Designing a nanobody against archaeal DndE

An arginine on one of the target's helices is the most distinctive residue of this site, offering both a positive charge and a long, partly nonpolar stem. The target is the archaeal DNA sulfur modification protein DndE, and the binder is a 120-residue nanobody. All structures and binding effects here are computational predictions, and none has been measured.

Target sequence: MESFNRIRISSDSTIKLRTLKTRTGLTPNLLCRIGLCYSLNKGPTPKGITEIDEEGQEFNRYTLTGQFDIYIIALIKQRCLIDEINPKSSFIEQFKLHLNNGIQLMYGRVRSLMDINNLLDDTK

Starting nanobody: DVQLVESGGGLVQAGGSLGLSCAASGTTSNILLMGWYRQAPGKQREMVATSTKSGKTLYADSAKGRFTISRDNAKNTVYLQMNSLKPEDTAVYYCNYDKTDENGDWETYWGQGTQVTVSS

The predicted pose of the binder on its target:
Amino acid sequence: MESFNRIRISSDSTIKLRTLKTRTGLTPNLLCRIGLCYSLNKGPTPKGITEIDEEGQEFNRYTLTGQFDIYIIALIKQRCLIDEINPKSSFIEQFKLHLNNGIQLMYGRVRSLMDINNLLDDTK
Amino acid sequence: DVQLVESGGGLVQAGGSLGLSCAASGTTSNILLMGWYRQAPGKQREMVATSTKSGKTLYADSAKGRFTISRDNAKNTVYLQMNSLKPEDTAVYYCNYDKTDENGDWETYWGQGTQVTVSS
């Protein structure tokens, strides 16, 4: 697993993240953290998406993950193992895929701050 | 801080065209998104078009095929070319700029708004 300090989302995810901020009032870091965890809990990322541009918002990884960095690392590794993906070779790729996927899922499901609670019900 | 100066609004006949521009001044480093929103009377402000620094664009369904966003990064200026205008495009149009830091905190700046009126 490669150590990294920065991660960048796609242009499309950046624009959708702007909309999510308007809808919820939450910061981009928090929205991305929620989206990442939601995507990891839902299952593997959709097949056929093998390239994501990295021309959007850049985040400091530790600000993105916050106090849960070590737990989020463990969740990504567990998701990889469940999906029969080698976490050693694919960790950073899976981080990026689930981060962008999480933003997409939230964009389609979250219209206001109260809808964050609906995400929790969906993941039970 | 960032100050936004809009121009180009006005009255136009249905089917006509209108170009808007919005220039940013002040502390313009780290501008991530430049875009256009509009607000019709009694409605919520809605996105019309947004452009990233790299030129990726997203349009509202109502704008696709008729409106074109472009930006001049050297001048920190965003443009909206509106063609085939319809009366339902009547609204106050606002430019917006999103400034970001490496922590992902965004600061959003809005222009004063410019009225676009499309007569039938």

Numbering runs sequentially along each chain and follows no antibody scheme. The arginine is the target's Arg18, which starts out touching the binder's Leu33, Asp98 and Trp106. The binder's CDR2 covers target Ser11 and Ile15 on the same helical stretch, while CDR3 reaches across to target Arg6, Asn29 and the strand from Gln57 to Asn60. Each candidate is made from the best design so far, the incumbent, and compared with it.

1. The T57I+G104R variant shows no gain and no loss in predicted binding. Binder Thr57 in CDR2 only grazes target Ile15, and Gly104 in CDR3 lies loosely beside target Pro28, Asn29, Gln57 and Phe59. Neither replacement finds a lasting partner. Binder Leu33 picks up target Ile15, while binder Glu102 trades packing against target Arg6 for Phe59 and approaches the like-charged Glu58. The starting design remains the incumbent.

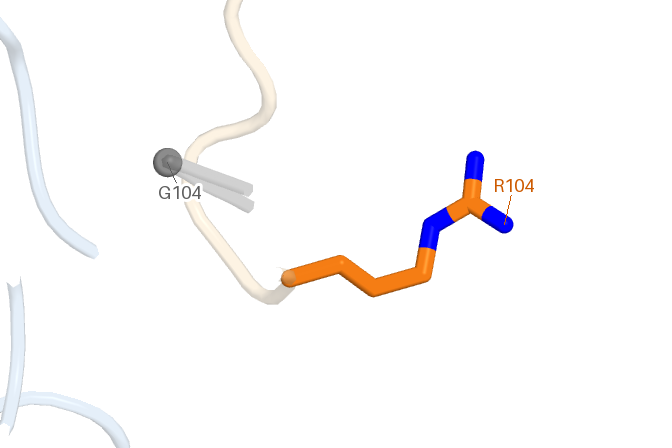
G104R, with the old binder laid onto the new pose and no target residue near enough to draw; close-ups show old side chains in gray, new ones in orange and target residues in blue. These views use one predicted model apiece and draw its polar contacts as dashes; some don't hold up in repeat predictions, and the text doesn't count them.

2. L33W likely disfavors complex formation. In the incumbent, this CDR1 leucine rests against target Thr14 and Arg18. With tryptophan there, the binder cannot be placed reliably, so there are no new contacts to read. A reasonable inference is that the rigid indole needs more room than this spot on the helix offers.

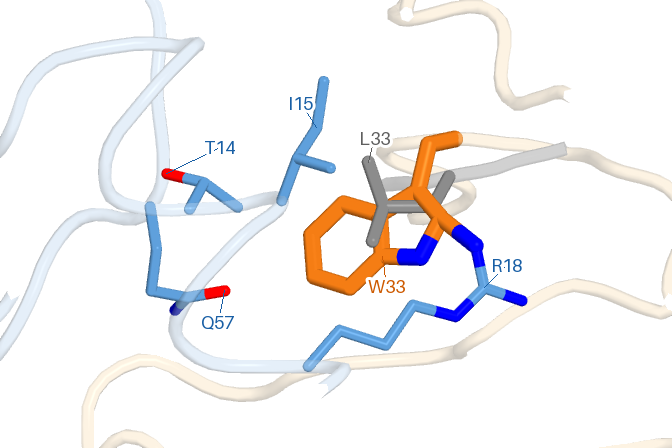
L33W with target Thr14, Ile15, Arg18 and Gln57.

3. Here's what T50V+N96R does to this binder: it lowers predicted affinity. Binder Thr50 in CDR2 sits against target Ile15, and Asn96 in CDR3 just reaches target Arg18. The variant has no dependable binding mode. Valine keeps threonine's shape but lacks its hydroxyl, while the new arginine could repel Arg18. The repulsion is a tempting explanation, but neither edit is tested alone.

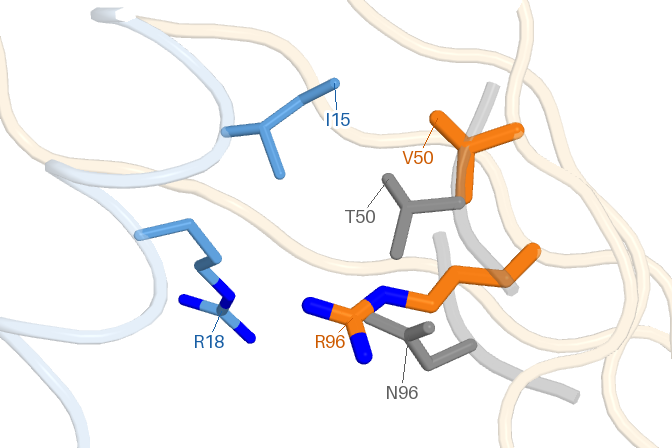
T50V+N96R with target Ile15 and Arg18.

4. The D98W variant is a drop, predicted to bind the target worse. Asp98 in the binder's CDR3 lies against target Arg18 and forms a salt bridge with it. Tryptophan can stack with arginine in other settings, but here the modelled complex becomes uncertain. Losing the negative charge, adding bulk, or both could be responsible.

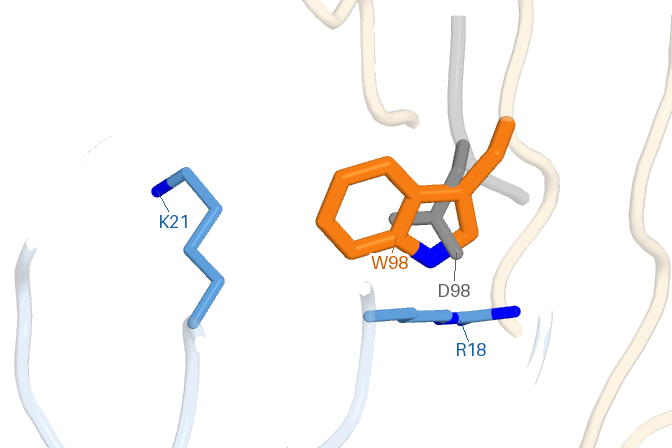
D98W with target Arg18 and Lys21.

5. L33G is expected to disfavor complex formation. Glycine removes the binder side chain that meets target Thr14 and Arg18, and may also loosen CDR1. No trustworthy arrangement of the two proteins emerges. Read alongside L33W, this suggests that the position needs a filler of about leucine's size, since both a much larger and a much smaller residue fare worse.

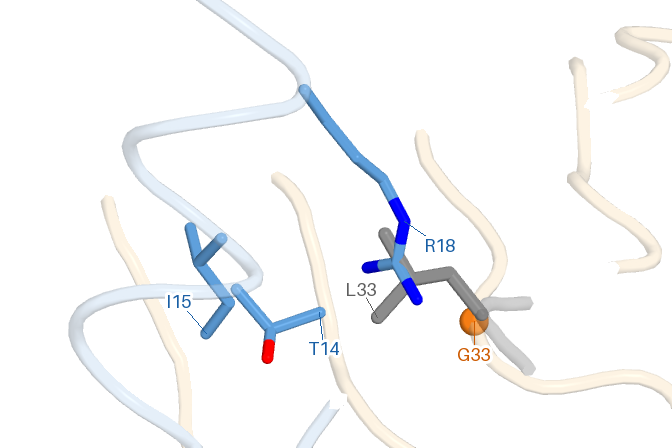
L33G with target Thr14, Ile15 and Arg18.

6. Here's what T57R+T108V does: it lowers computed affinity. Both binder threonines are marginal contacts, Thr57 with target Ile15 and Thr108, in CDR3, with target Arg18. One edit adds a long, charged side chain and the other removes a hydroxyl. The variant's placement is unreliable, and the faint original contacts neither explain the loss nor say which edit causes it.

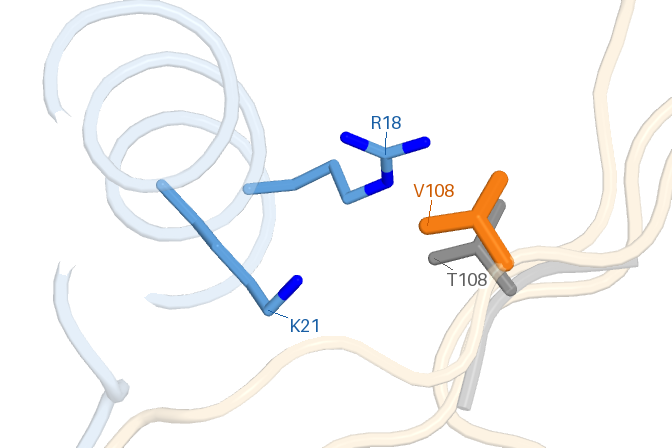
T108V with target Arg18 and Lys21, the variant laid onto the earlier design's pose.

7. The T52Y variant is a drop, with weaker predicted binding. Binder Thr52 in CDR2 nestles against target Ser11 and Ile15. Once it becomes tyrosine, the binder has no clear position on the target. The long, rigid ring may simply fit badly where CDR2 lies close to the helix.

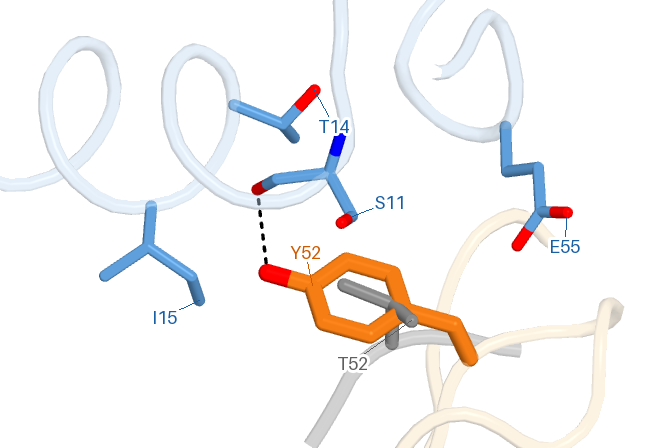
T52Y with target Ser11, Thr14, Ile15 and Glu55.

8. T108D likely leaves complex formation unaffected. Where the binder's threonine only brushes target Arg18, aspartate makes a salt bridge with it. The chemistry is complementary, so the contacts alone don't explain the flat result. Perhaps the new attraction only just repays the cost of stripping water from the charges. The incumbent stays.

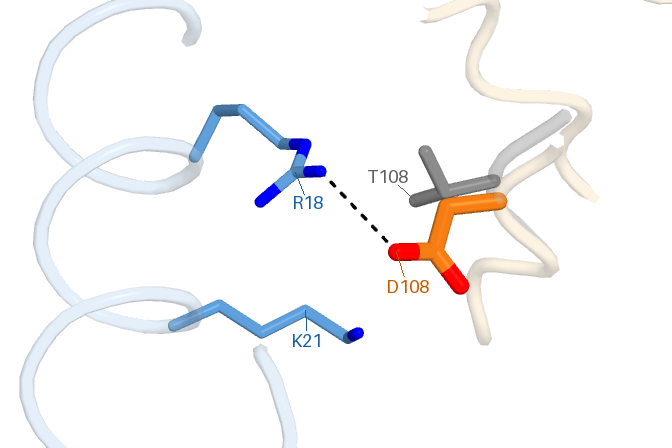
T108D with target Arg18 and Lys21.

9. Here's what W106R does to this binder: it lowers predicted affinity. Trp106 in CDR3 is the binder's most widely connected residue, touching target Leu17, Arg18, Lys21, Pro28 and Gln57 and hydrogen bonding to that glutamine. The arginine variant gives no credible docked structure. It probably suffers both from losing the broad ring and from putting a positive charge beside Arg18 and Lys21.

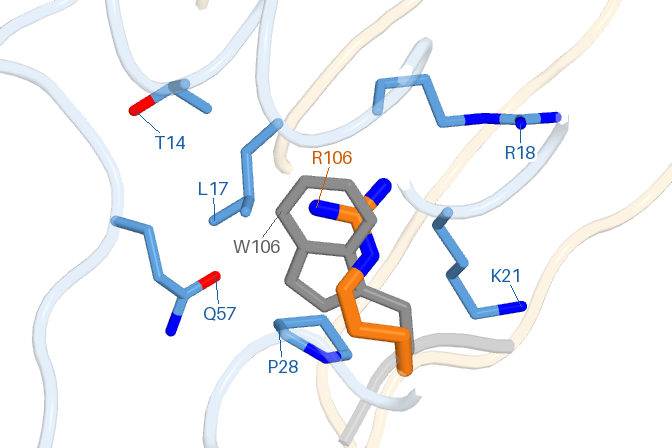
W106R with target Thr14, Leu17, Arg18, Lys21, Pro28 and Gln57, the variant laid onto the earlier design's pose.

10. The W106M variant is a drop, computed to bind the target worse. Methionine is hydrophobic and uncharged, yet the binding mode again becomes uncertain. Charge repulsion therefore cannot be the whole story at this binder position. The likelier common cause is loss of the indole, with its flat surface for target Leu17 and Pro28 and its hydrogen bond to target Gln57.

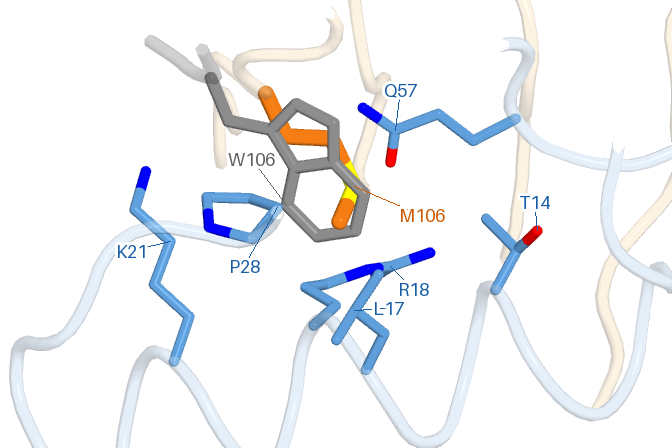
W106M with target Thr14, Leu17, Arg18, Lys21, Pro28 and Gln57.

11. D98N likely disfavors complex formation. Asparagine is nearly the same size and shape as the binder's aspartate, but it cannot form a salt bridge with target Arg18, and the complex is no longer modelled with confidence. Because this edit adds almost no bulk, it points to the negative charge as what matters, which also fits D98W.

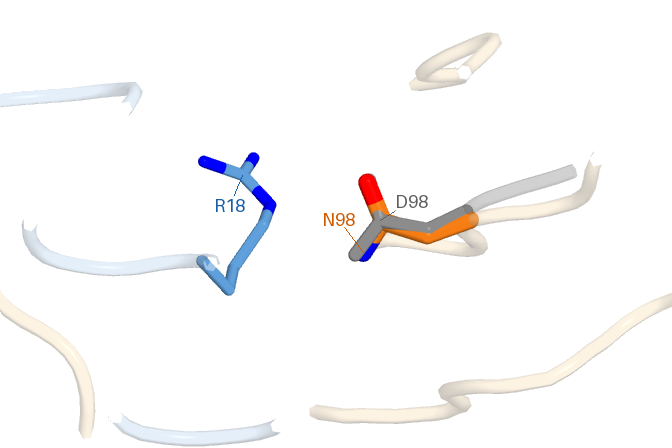
D98N with target Arg18, the variant laid onto the earlier design's pose.

12. Here's what G104N does: it keeps predicted affinity about the same. Unlike the loosely placed glycine, asparagine fits against target Asn29 and Phe59, hydrogen bonding to Asn29 and to the backbone of Asn60. However, binder Glu102 loses its packing and salt bridge with target Arg6, along with its backbone bond to Asn60. The gains and losses seem to cancel, and the incumbent is unchanged.

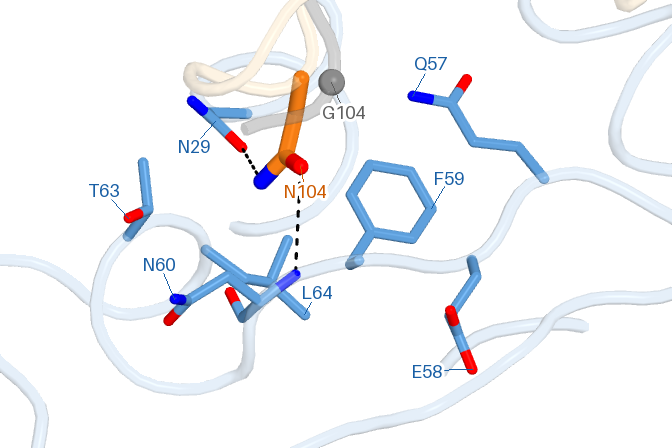
G104N with target Asn29, Gln57, Glu58, Phe59, Asn60, Thr63 and Leu64.

13. The T52L+E102I variant is a keeper, predicted to bind the target better. Binder Leu52 retains target Ser11 and Ile15 and adds Thr14, which binder Leu32 lets go. In CDR3, Ile102 gives up glutamate's salt bridge to target Arg6 but lies along Arg6, Glu58, Phe59 and Asn60, keeping the backbone bond to Asn60. Leucine may suit the helix where tyrosine is too bulky, and isoleucine avoids placing an acid near Glu58, though the credit cannot be divided. Both edits enter the new incumbent.

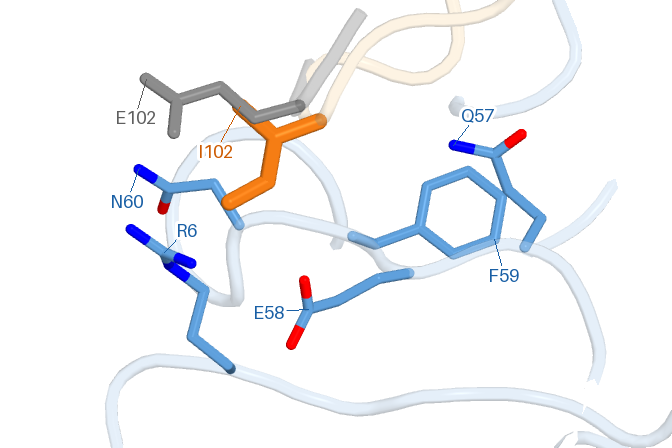
E102I with target Arg6, Gln57, Glu58, Phe59 and Asn60.

14. T108W is predicted to disfavor complex formation. In place of threonine's slight touch on target Arg18, tryptophan spreads over Arg18, Lys21 and Thr22, and binder Tyr37 and Asn96 gain hydrogen bonds to Arg18. These added contacts don't account for the loss. One possibility is that the ring screens a positive patch from water without offering a countercharge. Thr108 stays.

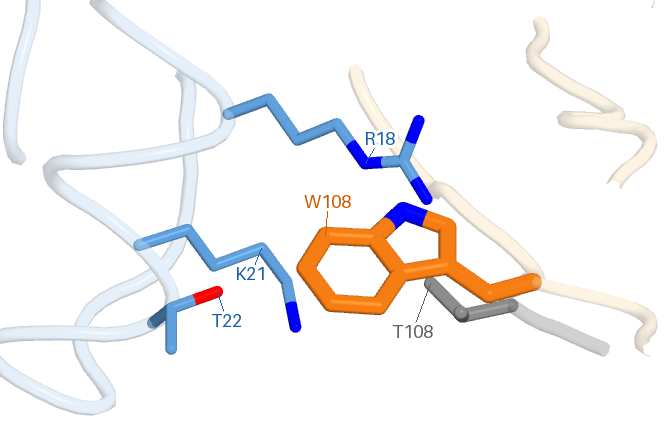
T108W with target Arg18, Lys21 and Thr22.

15. Here's what T108D does on the T52L+E102I background: it raises predicted affinity by a large margin. The binder's aspartate now forms salt bridges with both target Arg18 and Lys21, whereas in candidate 8 it pairs only with Arg18. CDR3 also resettles. The backbone bond to target Asn60 passes from binder Ile102 to Asn103, Ile102's backbone bonds to target Arg6, and binder Thr100 and Asp101 give up some contact with target Gln57. Binder Leu33 gains target Ile15 as well. The earlier edits plausibly let the loop sit where the acid can serve both charges. T108D joins the incumbent.

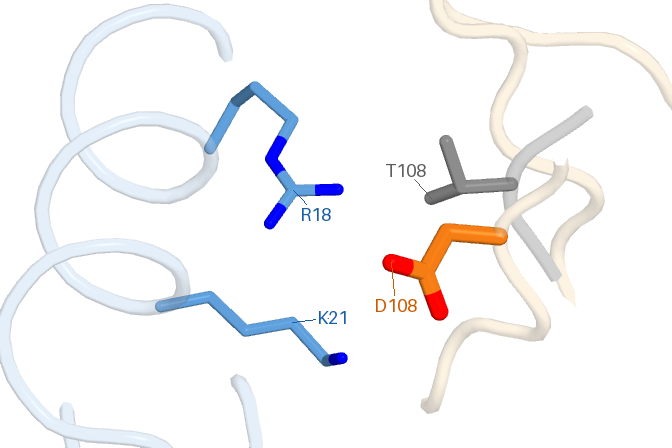
T108D with target Arg18 and Lys21.

16. The K56Y variant is a keeper, with stronger predicted binding. Binder Lys56 in CDR2 leans on target Ser11 and Ile15. Tyrosine keeps both and adds packing and a hydrogen bond with target Asp12, so its ring and polar tip appear well matched to this end of the helix. Elsewhere, the binder's framework Tyr37 meets target Arg18 and hydrogen bonds to Thr19, binder Trp106 gains packing with target Gln57, and binder Leu33 leaves target Thr14. K56Y is carried forward.

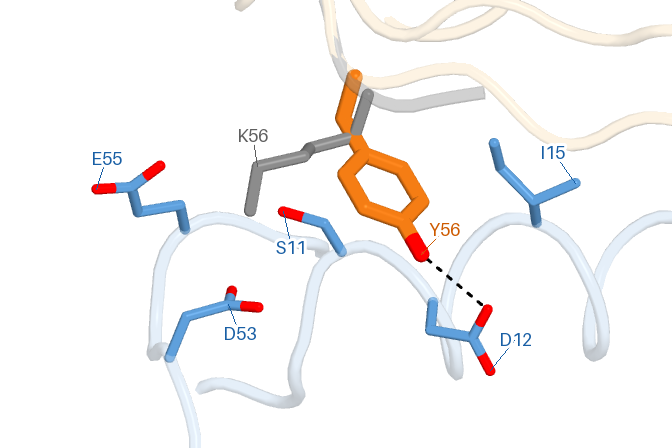
K56Y with target Ser11, Asp12, Ile15, Asp53 and Glu55.

17. G104D likely disfavors complex formation. The binder's glycine skims target Pro28, Asn29 and Gln57 through Phe59, but aspartate holds no stable contact. Binder Asn96 gains a hydrogen bond to target Arg18, while Tyr37 loses its packing there, Ile102 its backbone bond to target Arg6, and Asn103 its contact with target Thr63. Since arginine and asparagine are tolerated here in the starting design, the trouble may be an acid near target Glu58, or the resettled loop. Gly104 stays.

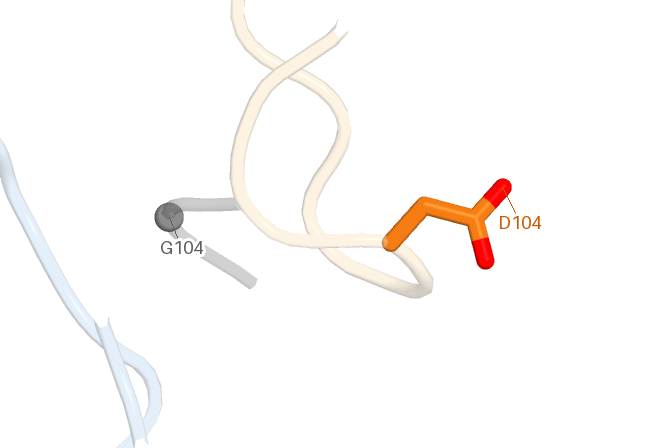
G104D, with the old binder laid onto the new pose and no target residue near enough to draw.

The overall best is candidate 16, carrying T52L+K56Y+E102I+T108D. It is predicted to bind far better than the starting design, and its interface is modelled with confidence.

Final nanobody: DVQLVESGGGLVQAGGSLGLSCAASGTTSNILLMGWYRQAPGKQREMVATSLKSGYTLYADSAKGRFTISRDNAKNTVYLQMNSLKPEDTAVYYCNYDKTDINGDWEDYWGQGTQVTVSS

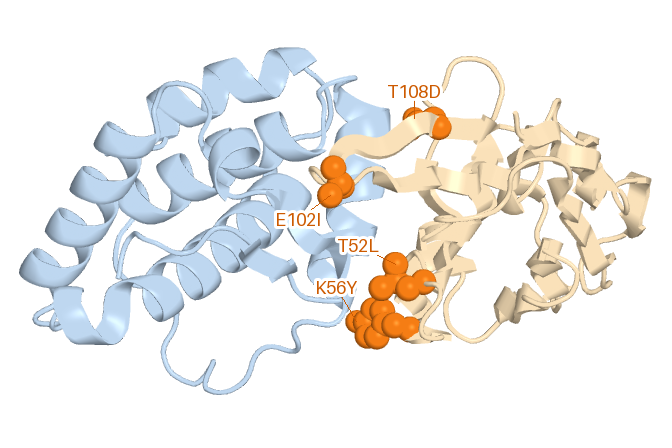
The whole final complex, with the target in pale blue, the binder in pale orange and side chains that differ from the start as orange spheres.

For this target, the predictions favor acids facing Arg18 and Lys21: binder Asp98 against the arginine, and Asp108 where it can reach both. They also favor keeping binder Trp106, which in the final design touches target Thr14, Leu17, Arg18, Pro28 and Gln57.

Around target Ile15, the preference is for medium-sized leucines at binder positions 33 and 52, supported by the original Thr50 and Leu58, with Tyr56 reaching target Asp12. Isoleucine is accepted at binder position 102, but it is only tested together with Leu52, and its final contact is through the backbone. Position 104 gains nothing from the side chains tried.

The predictions argue against large rings at binder positions 33, 52, 98 and 108, glycine at 33, neutralizing Asp98, replacing Trp106 with a flexible chain, and an acid at 104. Extra positive charge near target Arg18 is also suspect, though never separated from other changes. They favor matching size and charge over simply adding contacts, and retesting a complementary edit once its surroundings have changed.